A phenylalanine on a loop of the target marks one end of this binding site, and both helices of a 72-residue minibinder gather around it. From there the site runs across a hydrophobic patch to the edge of a strand. The target is an iron-sulfur cluster assembly accessory protein from Actinomycetes.

Target sequence: MTDTLTHGLEITEAAKAELRRHIESADLSDLAEGEKLRLRVEVKVGGCAGFQYLPFVLTPELREDDLVKDFDGVEVVVDGMSAPFINGATFDFVDTFQKRSFEIDNPNSQGTCACGSSFN

Starting binder: RPRRYLGMYMFPENMERNIDILLRAARAAAAGDPDSEDALSPEEVRQVREDMIENIEEMIEFLRFLLEELAQ

Computed backbone of the complex, before any changes:
């Protein structure tokens, strides 16, 4: 069975719940009929790990080469160029006394050079 | 084009949460109630302050990203 129309990024239950909270609290009046907000995870080439994450964003935008995966109504989109860099990674939400942030644990960039914090 | 950057919405929530934690701790200290659920050790106060600083630094970096997007 092929997954040519999806990507290899996973999300934790904590990330899914927090993403849903953001989606449900969003003002949807500017969305066209049939559009929905999706998490977009995108990289650009550079940095000491070979790539860097762009800021995580909820957007209705779809591009021709996008891959979309659905997690119980929370959709996550990754463009074709980014997909190989994040294959096998996990998108998580950390909620501790010290911080609350979205983070990516990526075996392809293990180390501090490719930070996946809420802004990046 | 509607883009909802997660960090833009989390930053005020995180700052408000941390301010509330510090204010509750200040009230517990003023009341002389070290057993209060709100009481914080000096180390815990430092950790909350460090998280606030980190969030501010991340917001500055995000604003730089937005300036670069506008310049294109």
């Amino acid at each position: 069975m092929t997954d040519t129309l999806t990507h290899g990024l996973e999300i934790t239950e904590a990330a899914k719940a927090e993403l849903r909270r953001h989606i449900e609290s969003a003002d949807l009046s500017d969305l066209a009929e049939g559009e929905k907000l999706r998490l977009r995870v995108e990289v650009k080439v550079g940095g000491c790990a070979g790539f860097q994450y762009l800021p995580f964003v909820l957007t209705p935008e779809l591009r021709e080469d996008d891959l979309v995966k659905d997690f119980d109504g929370v959709e996550v989109v990754v463009d074709g160029m980014s997909a190989p860099f994040i294959n096998g990674a996990t998108f998580d939400f950390v909620d501790t006394f010290q911080k609350r942030s979205f983070e990516i644990d990526n075996p392809n960039s293990q180390g501090t050079c490719a930070c996946g914090s809420s802004f990046n | 084009r509607p883009r909802r950057y997660l960090g833009m919405y989390m930053f005020p929530e995180n700052m408000e949460r941390n301010i509330d934690i510090l204010l509750r701790a200040a009230r517990a200290a003023a009341a002389g109630d070290p057993d209060s659920e709100d009481a914080l050790s000096p180390e815990e106060v430092r950790q909350v302050r460090e998280d606030m600083i980190e969030n501010i630094e991340e917001m500055i970096e995000f604003l730089r990203f937005l300036l670069e997007e506008l310049a294109q």

All structures and binding changes described here are computed predictions, not observations. Each variant is made from and compared with the reference, meaning the best design so far. Substitutions are always in the binder.

## Variant 1

Tyrosine 5 goes to arginine, arginine 17 to glutamine and leucine 40 to phenylalanine. On the target, Tyr5 touches Pro55 and Val57, Arg17 hydrogen-bonds to the Thr96 backbone, and Leu40 meets Phe97, the loop phenylalanine. Predicted binding falls far below the reference, with no reliable pose. Disturbing both ends of the site together may be too much.

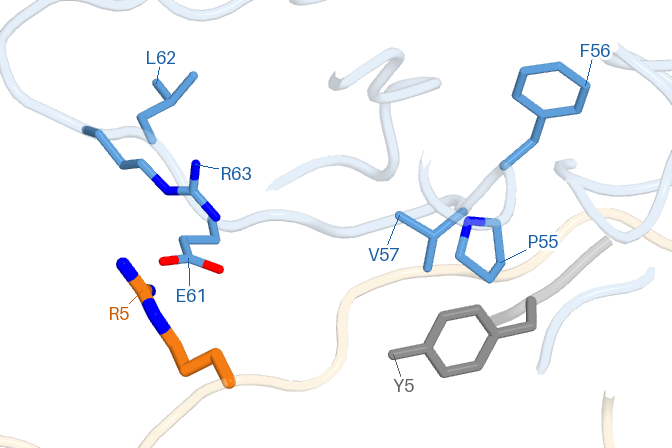
Tyrosine 5 (gray) to arginine (orange), overlaid on the reference pose, with target Pro55, Val57 and Glu61 in blue. The close-ups each come from a single predicted structure, whose polar contacts are dashed; only those that persist from model to model count as bonds in the text.

## Variant 2

Arginine 4 and aspartate 51 both change to proline, and phenylalanine 65 to leucine. Arg4 pairs its backbone with target Leu58, Asp51 rests against target Gln98 and Lys99, and Phe65 covers target Pro55. Modelled engagement wanes sharply, and no convincing complex forms. Proline lacks an amide hydrogen, so it could disrupt both the backbone pairing and the binder's second helix.

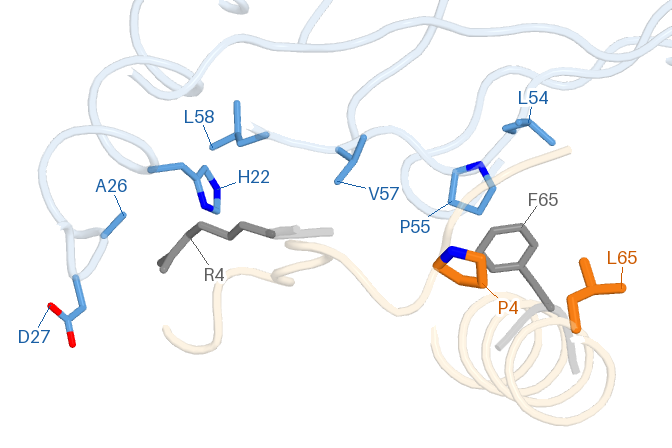
Arginine 4 to proline and phenylalanine 65 to leucine, overlaid on the reference pose near target Leu58 and Pro55.

## Variant 3

Arginine 1, which has no steady partner, changes to serine, and glycine 7, which grazes target Ser118 and Phe119, to glutamine. Predicted engagement is comparable to the reference, which stays. Ser1 only brushes target Asp30 and Gln7 holds no contact, suggesting that both are peripheral.

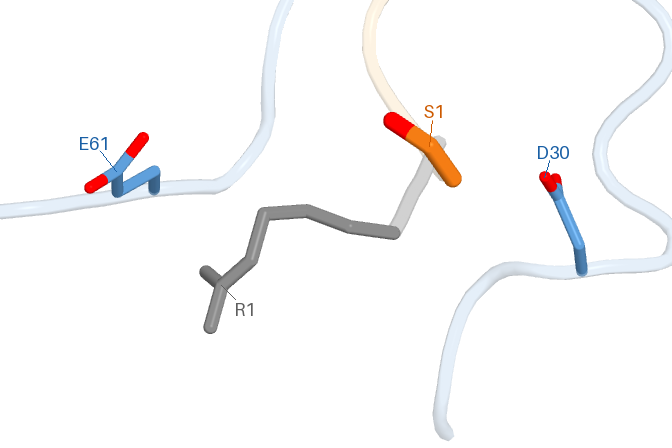
Arginine 1 to serine, with target Asp30 and Glu61.

## Variant 4

Leucine 6 goes to tyrosine, glutamate 44 to alanine and valine 48 to leucine. Leu6 sits among target Leu19, His22, Phe56, Leu58 and Phe102, bonding backbone to backbone with Phe56. Glu44 and Val48 flank target Phe97. With these substitutions, the computed interaction is undermined.

The pose shifts: Tyr6 hydrogen-bonds to target Asp30 and takes over the pairing with target Leu58 from binder Arg4, while positions 44 and 48 lose contact. The ring may be too large for the leucine's pocket, though the losses at Phe97 could also contribute.

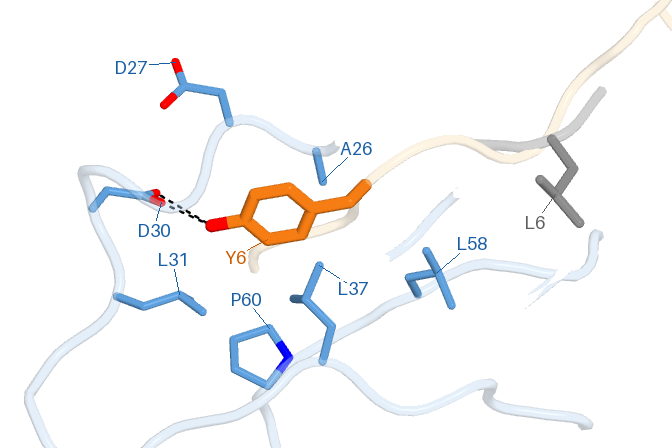
Leucine 6 to tyrosine near target Asp30, Leu37 and Leu58, with the old binder overlaid on the new pose.

## Variant 5

Arginine 1 changes to isoleucine, leucine 6 to methionine and asparagine 14 to glutamate. Arg1 is free, Leu6 fills the hydrophobic pocket, and Asn14 hydrogen-bonds to target Arg100, including its backbone. The prediction flags this variant as far looser than the reference, without a settled pose. Methionine may fit the pocket poorly, and glutamate cannot donate hydrogen bonds as asparagine does.

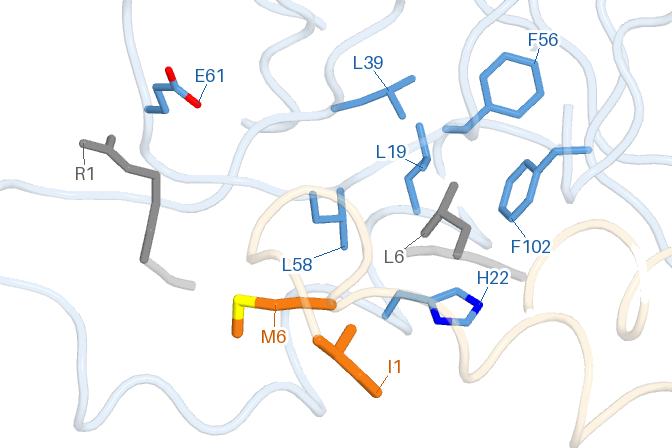
Leucine 6 to methionine and arginine 1 to isoleucine, overlaid on the reference pose near target Leu19, Phe56 and Glu61.

## Variant 6

In the second helix, glutamine 47 goes to lysine, valine 48 to leucine and phenylalanine 62 to methionine. Gln47 hydrogen-bonds to target Gln98, Val48 touches target Phe97, and Phe62 spans target Pro55 and Phe119. Swapping these in is expected to leave a weaker binder. Lys47 still touches Gln98 but loses the hydrogen bond, and Leu48 and Met62 make no lasting contact. Side-chain shape probably matters here as well as hydrophobicity.

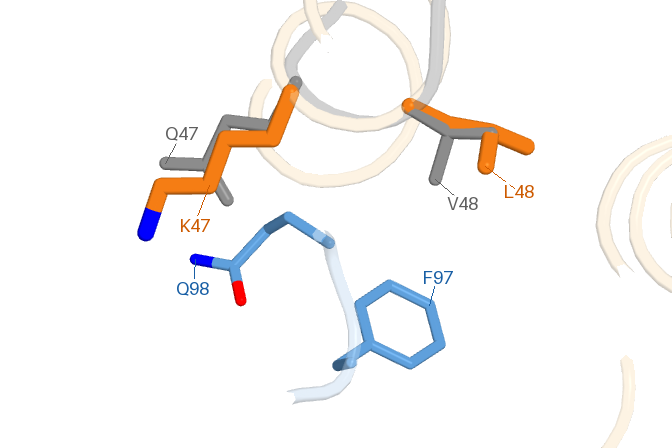
Glutamine 47 to lysine and valine 48 to leucine, with target Phe97 and Gln98.

## Variant 7

Arginine 3 changes to alanine, arginine 4 to glutamate, leucine 6 to isoleucine and glutamate 13 to lysine. Arg3 forms a salt bridge with target Glu61, Arg4 and Leu6 pair along the target's strand edge, and Glu13 bridges to target Arg21 and Arg100. Predicted binding drops steeply, and the binder cannot be placed reliably. Lost charge pairing and a β-branched residue in the pocket are both plausible causes.

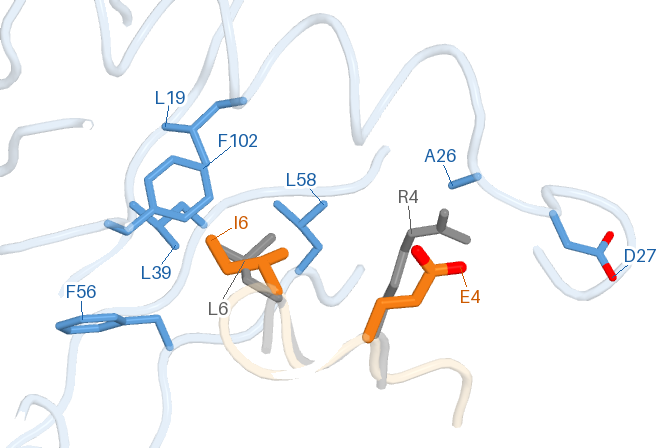
Leucine 6 to isoleucine and arginine 4 to glutamate, with target Asp27, Phe56 and Leu58.

## Variant 8

Arginine 4 goes to lysine, phenylalanine 11 to methionine, arginine 17 to glutamine and glutamate 44 to isoleucine. On the target, Arg4 contacts Ser25, Ala26 and Leu58, Phe11 skims Phe119, Arg17 meets Thr96 and Arg100, and Glu44 lies against Phe97. Modelled engagement fades greatly, leaving no dependable pose. The glutamine recurs from variant 1 and may be too short to reach the Thr96 backbone, but its effect is not isolated.

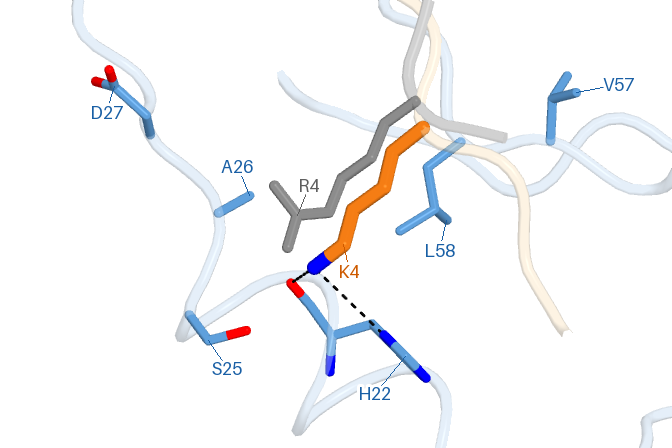
Arginine 4 to lysine, with target Ser25, Ala26 and Leu58.

## Variant 9

Arginine 1, without a steady contact, changes to serine, and glycine 7, close to target Ser118 and Phe119, to proline. Predicted engagement is greatly reduced, and no clear pose emerges. Only position 7 differs from variant 3, which implicates the proline. It probably distorts the backbone next to binder Leu6.

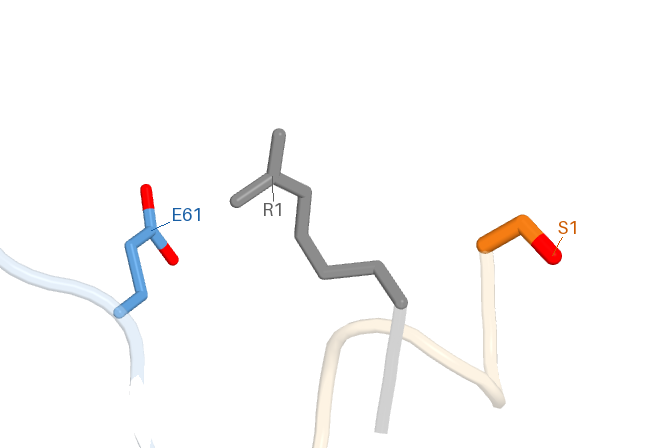
Arginine 1 to serine, overlaid on the reference pose beside target Glu61.

## Variant 10

Glycine 7, at the fringe of the interface, goes to glutamine, and isoleucine 21, against target Phe97, to methionine. The computed interaction is reinforced, and this variant becomes the reference.

Met21 keeps the Phe97 contact, binder Gln47 now joins it, and Gln7 has no steady partner. Since Gln7 brought no evident gain in variant 3, methionine is the likelier contributor, perhaps because its flexible, sulfur-bearing chain adapts well to an aromatic ring.

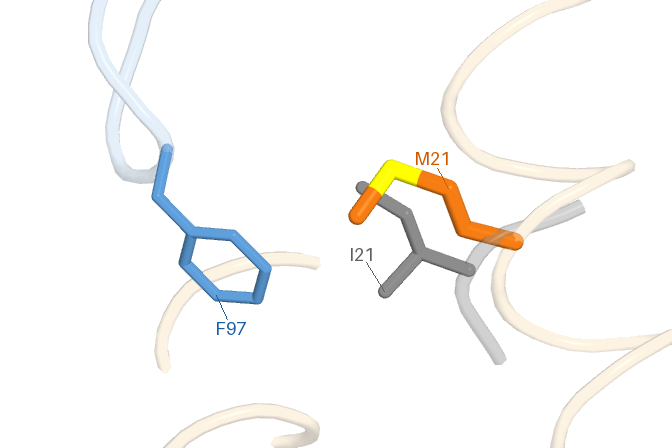
Isoleucine 21 to methionine, with target Phe97.

## Variant 11

Methionine 10 changes to isoleucine, methionine 21 to leucine, and alanine 31 and serine 36 both to aspartate. Met10 touches target Phe93, Arg100 and Phe102, Met21 touches target Phe97, and the others lie off the interface. The model flags much looser binding and finds no trustworthy pose. The fit around Phe97 may suffer, or the aspartates may unsettle the binder's fold. The contacts cannot separate these possibilities.

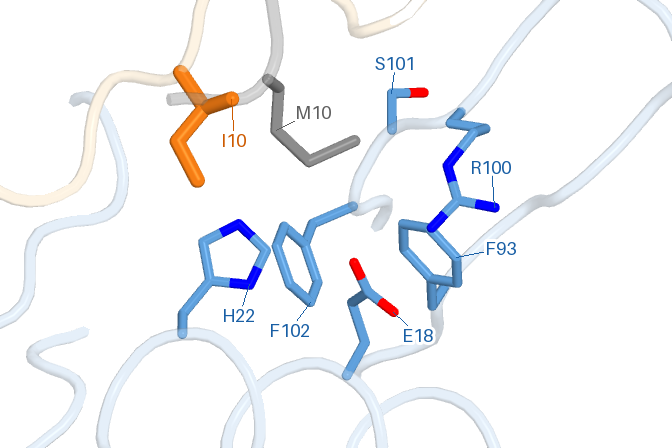
Methionine 10 to isoleucine, with target Phe93, Arg100 and Phe102.

## Variant 12

Arginine 1 goes to leucine, glutamate 13 to lysine and arginine 17 to glutamine. In the current reference, Arg1 and Glu13 form salt bridges with target Glu35 and Arg21 respectively, and Arg17 lies along target Arg100. The swaps are predicted to leave a much weaker binder, with no stable placement. Lys13 would face a positive arginine, so repulsion is a reasonable suspect, as is the recurring Gln17.

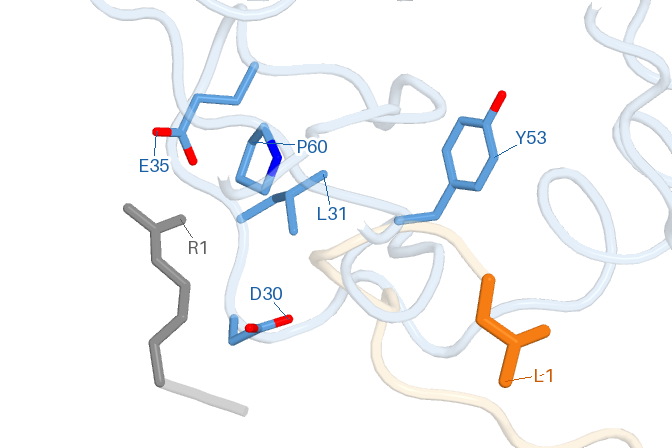
Arginine 1 to leucine, overlaid on the reference pose near target Asp30, Glu35 and Pro60.

## Variant 13

Leucine 6 changes to phenylalanine, glutamate 13 to leucine, glutamate 44 to valine and glutamate 68 to asparagine. Leu6 occupies the pocket, Glu13 pairs with target Arg21, Glu44 borders target Phe97, and Glu68 just reaches target Lys44. Computed binding is far down on the reference, and the pose is unresolved. A ring may again crowd the pocket, while leucine cannot keep the salt bridge.

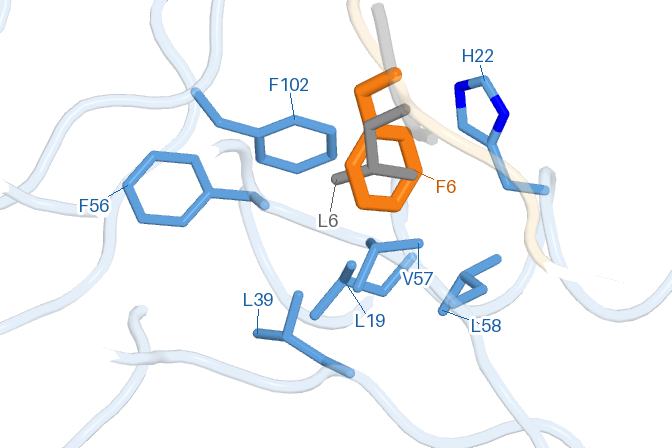
Leucine 6 to phenylalanine, with target Leu19, Phe56, Leu58 and Phe102.

## Variant 14

Methionine 21, on target Phe97, goes to leucine, and phenylalanine 65, on target Pro55, to methionine. Predicted engagement wanes. Leu21 scarcely reaches Phe97, whereas Met65 spreads over target Gln52, Leu54 and Pro55. That wider contact apparently fails to make up for a looser hold on Phe97, the loss of a ring against Pro55, or both.

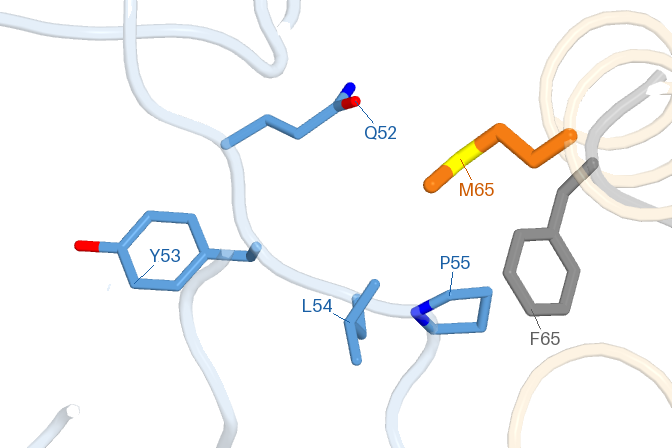
Phenylalanine 65 to methionine, with target Gln52, Leu54 and Pro55.

## Variant 15

Proline 2, against target Asp30, changes to isoleucine, and aspartate 51, against target Gln98 and Lys99, to asparagine. Modelled engagement is comparable to the reference, so neither is kept. Ile2 contacts target Leu37, Thr59 and Pro60, and Asn51 adds a hydrogen bond to the Gln98 backbone. Binder Arg4 loses its salt bridge with Asp30, however, which may offset these gains.

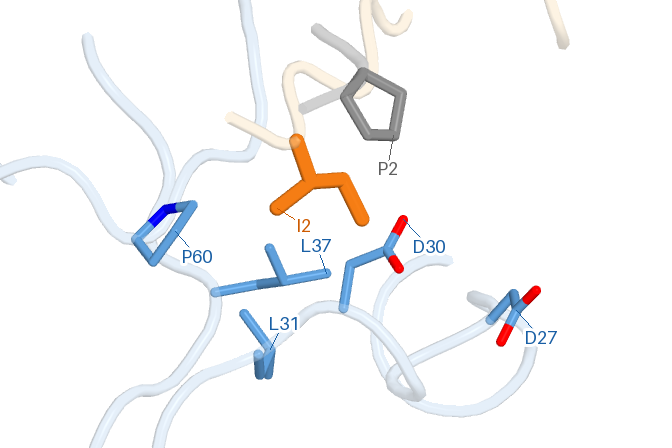
Proline 2 to isoleucine, with target Asp30, Leu37 and Pro60.

## Variant 16

Proline 2 goes to arginine, arginine 4 to isoleucine, tyrosine 9 to valine and aspartate 51 to asparagine. On the target, Pro2 touches Asp30, Arg4 bonds to Asp27, Asp30 and Leu58, Tyr9 grazes His22, and Asp51 meets Gln98 and Lys99. Together the substitutions strengthen the predicted interaction, and all pass into the new reference.

Arg2 takes over the bond to the Asp27 backbone and the Asp30 salt bridge, and its own backbone bonds to target Thr59. Ile4 preserves the Leu58 pairing, Val9 settles against His22, and Asn51 again bonds to Gln98. Binder Arg3 also regains its salt bridge with target Glu61. Comparison with variant 15 suggests that keeping a positive partner for Asp30 helps, though no single substitution can take the credit.

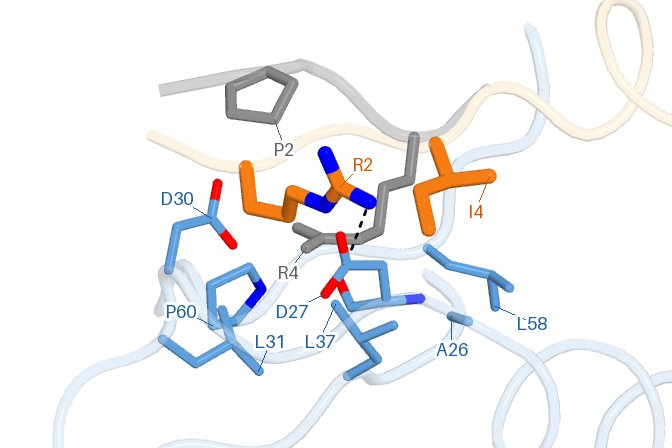
Arginine 4 to isoleucine and proline 2 to arginine, with target Asp27, Asp30 and Leu58.

## Variant 17

Arginine 3 changes to valine, tyrosine 5 to tryptophan and phenylalanine 65 to glycine. Arg3 pairs with target Glu61, Tyr5 covers target Pro55 and Val57, and Phe65 also meets Pro55. The prediction marks this variant as far looser than the reference.

Trp5 retains the tyrosine's contacts, but Val3 loses the salt bridge and Gly65 has no steady contact. Binder Leu6 also slips away from target Leu19. These losses probably add up, and glycine may weaken the helix too.

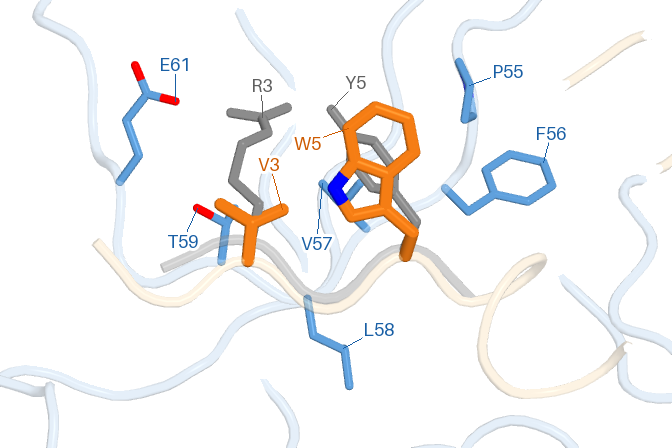
Arginine 3 to valine and tyrosine 5 to tryptophan, with target Pro55, Val57 and Glu61.

## Variant 18

Arginine 1 goes to serine, methionine 10 to isoleucine and phenylalanine 65 to tryptophan. On the target, Arg1 now leans on Glu61, Met10 on Phe93, Arg100 and Phe102, and Phe65 on Pro55. Swapping these in is expected to give a stronger binder, and the variant becomes the reference.

Ser1 makes only glancing contacts, Ile10 keeps both phenylalanines, and Trp65 stays on Pro55, while binder Leu6 additionally reaches target Phe91. A broader ring on the proline and a better-seated leucine could explain the gain. Ile10 also appears in variant 11, so that loss probably depends on the accompanying substitutions.

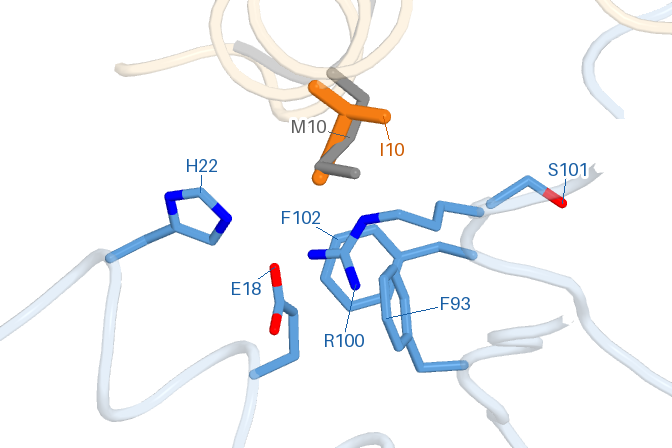
Methionine 10 to isoleucine, with target Phe93 and Phe102.

## The resulting design

Variant 18 is the best design overall and is predicted to bind far better than the start. It carries Ser1, Arg2, Ile4, Gln7, Val9, Ile10, Met21, Asn51 and Trp65.

Final binder: SRRIYLQMVIFPENMERNIDMLLRAARAAAAGDPDSEDALSPEEVRQVRENMIENIEEMIEFLRWLLEELAQ

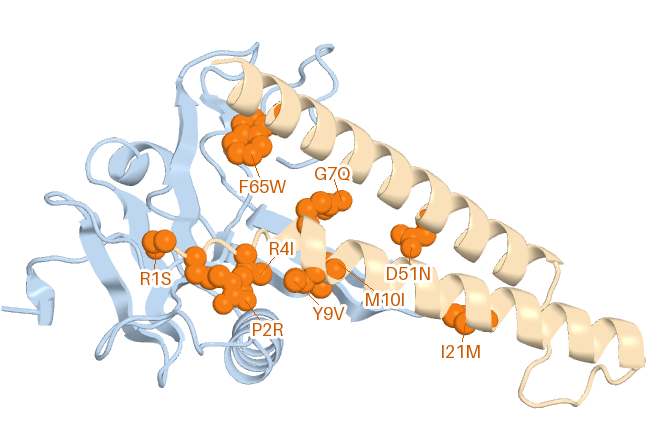
The whole final complex, with the target pale blue, the binder pale orange and side chains that differ from the start as orange spheres.

The predictions favor a binder whose backbone at positions 4 and 6 pairs with target Leu58 and Phe56, with leucine at 6 in the pocket and a hydrophobic residue at 10 against target Phe93 and Phe102. They favor aromatic rings at 5, 62 and 65 around target Pro55, and Met21, Leu40, Glu44 and Val48 around target Phe97. Binder Asn14, Arg17 and Asn51 supply hydrogen bonds to the backbone of that same loop. The preferred charges are arginines at 2 and 3 for target Asp30 and Glu61, and glutamate at 13 for target Arg21.

Because the substitutions come in groups, most warnings are tentative. The clearest is against proline at binder position 7. The predictions also disfavor combinations that put proline at 4 and 51, replace Leu6 or Glu13, shorten Arg17 to glutamine, place leucine at 21 or 48, or remove an aromatic ring from around target Pro55.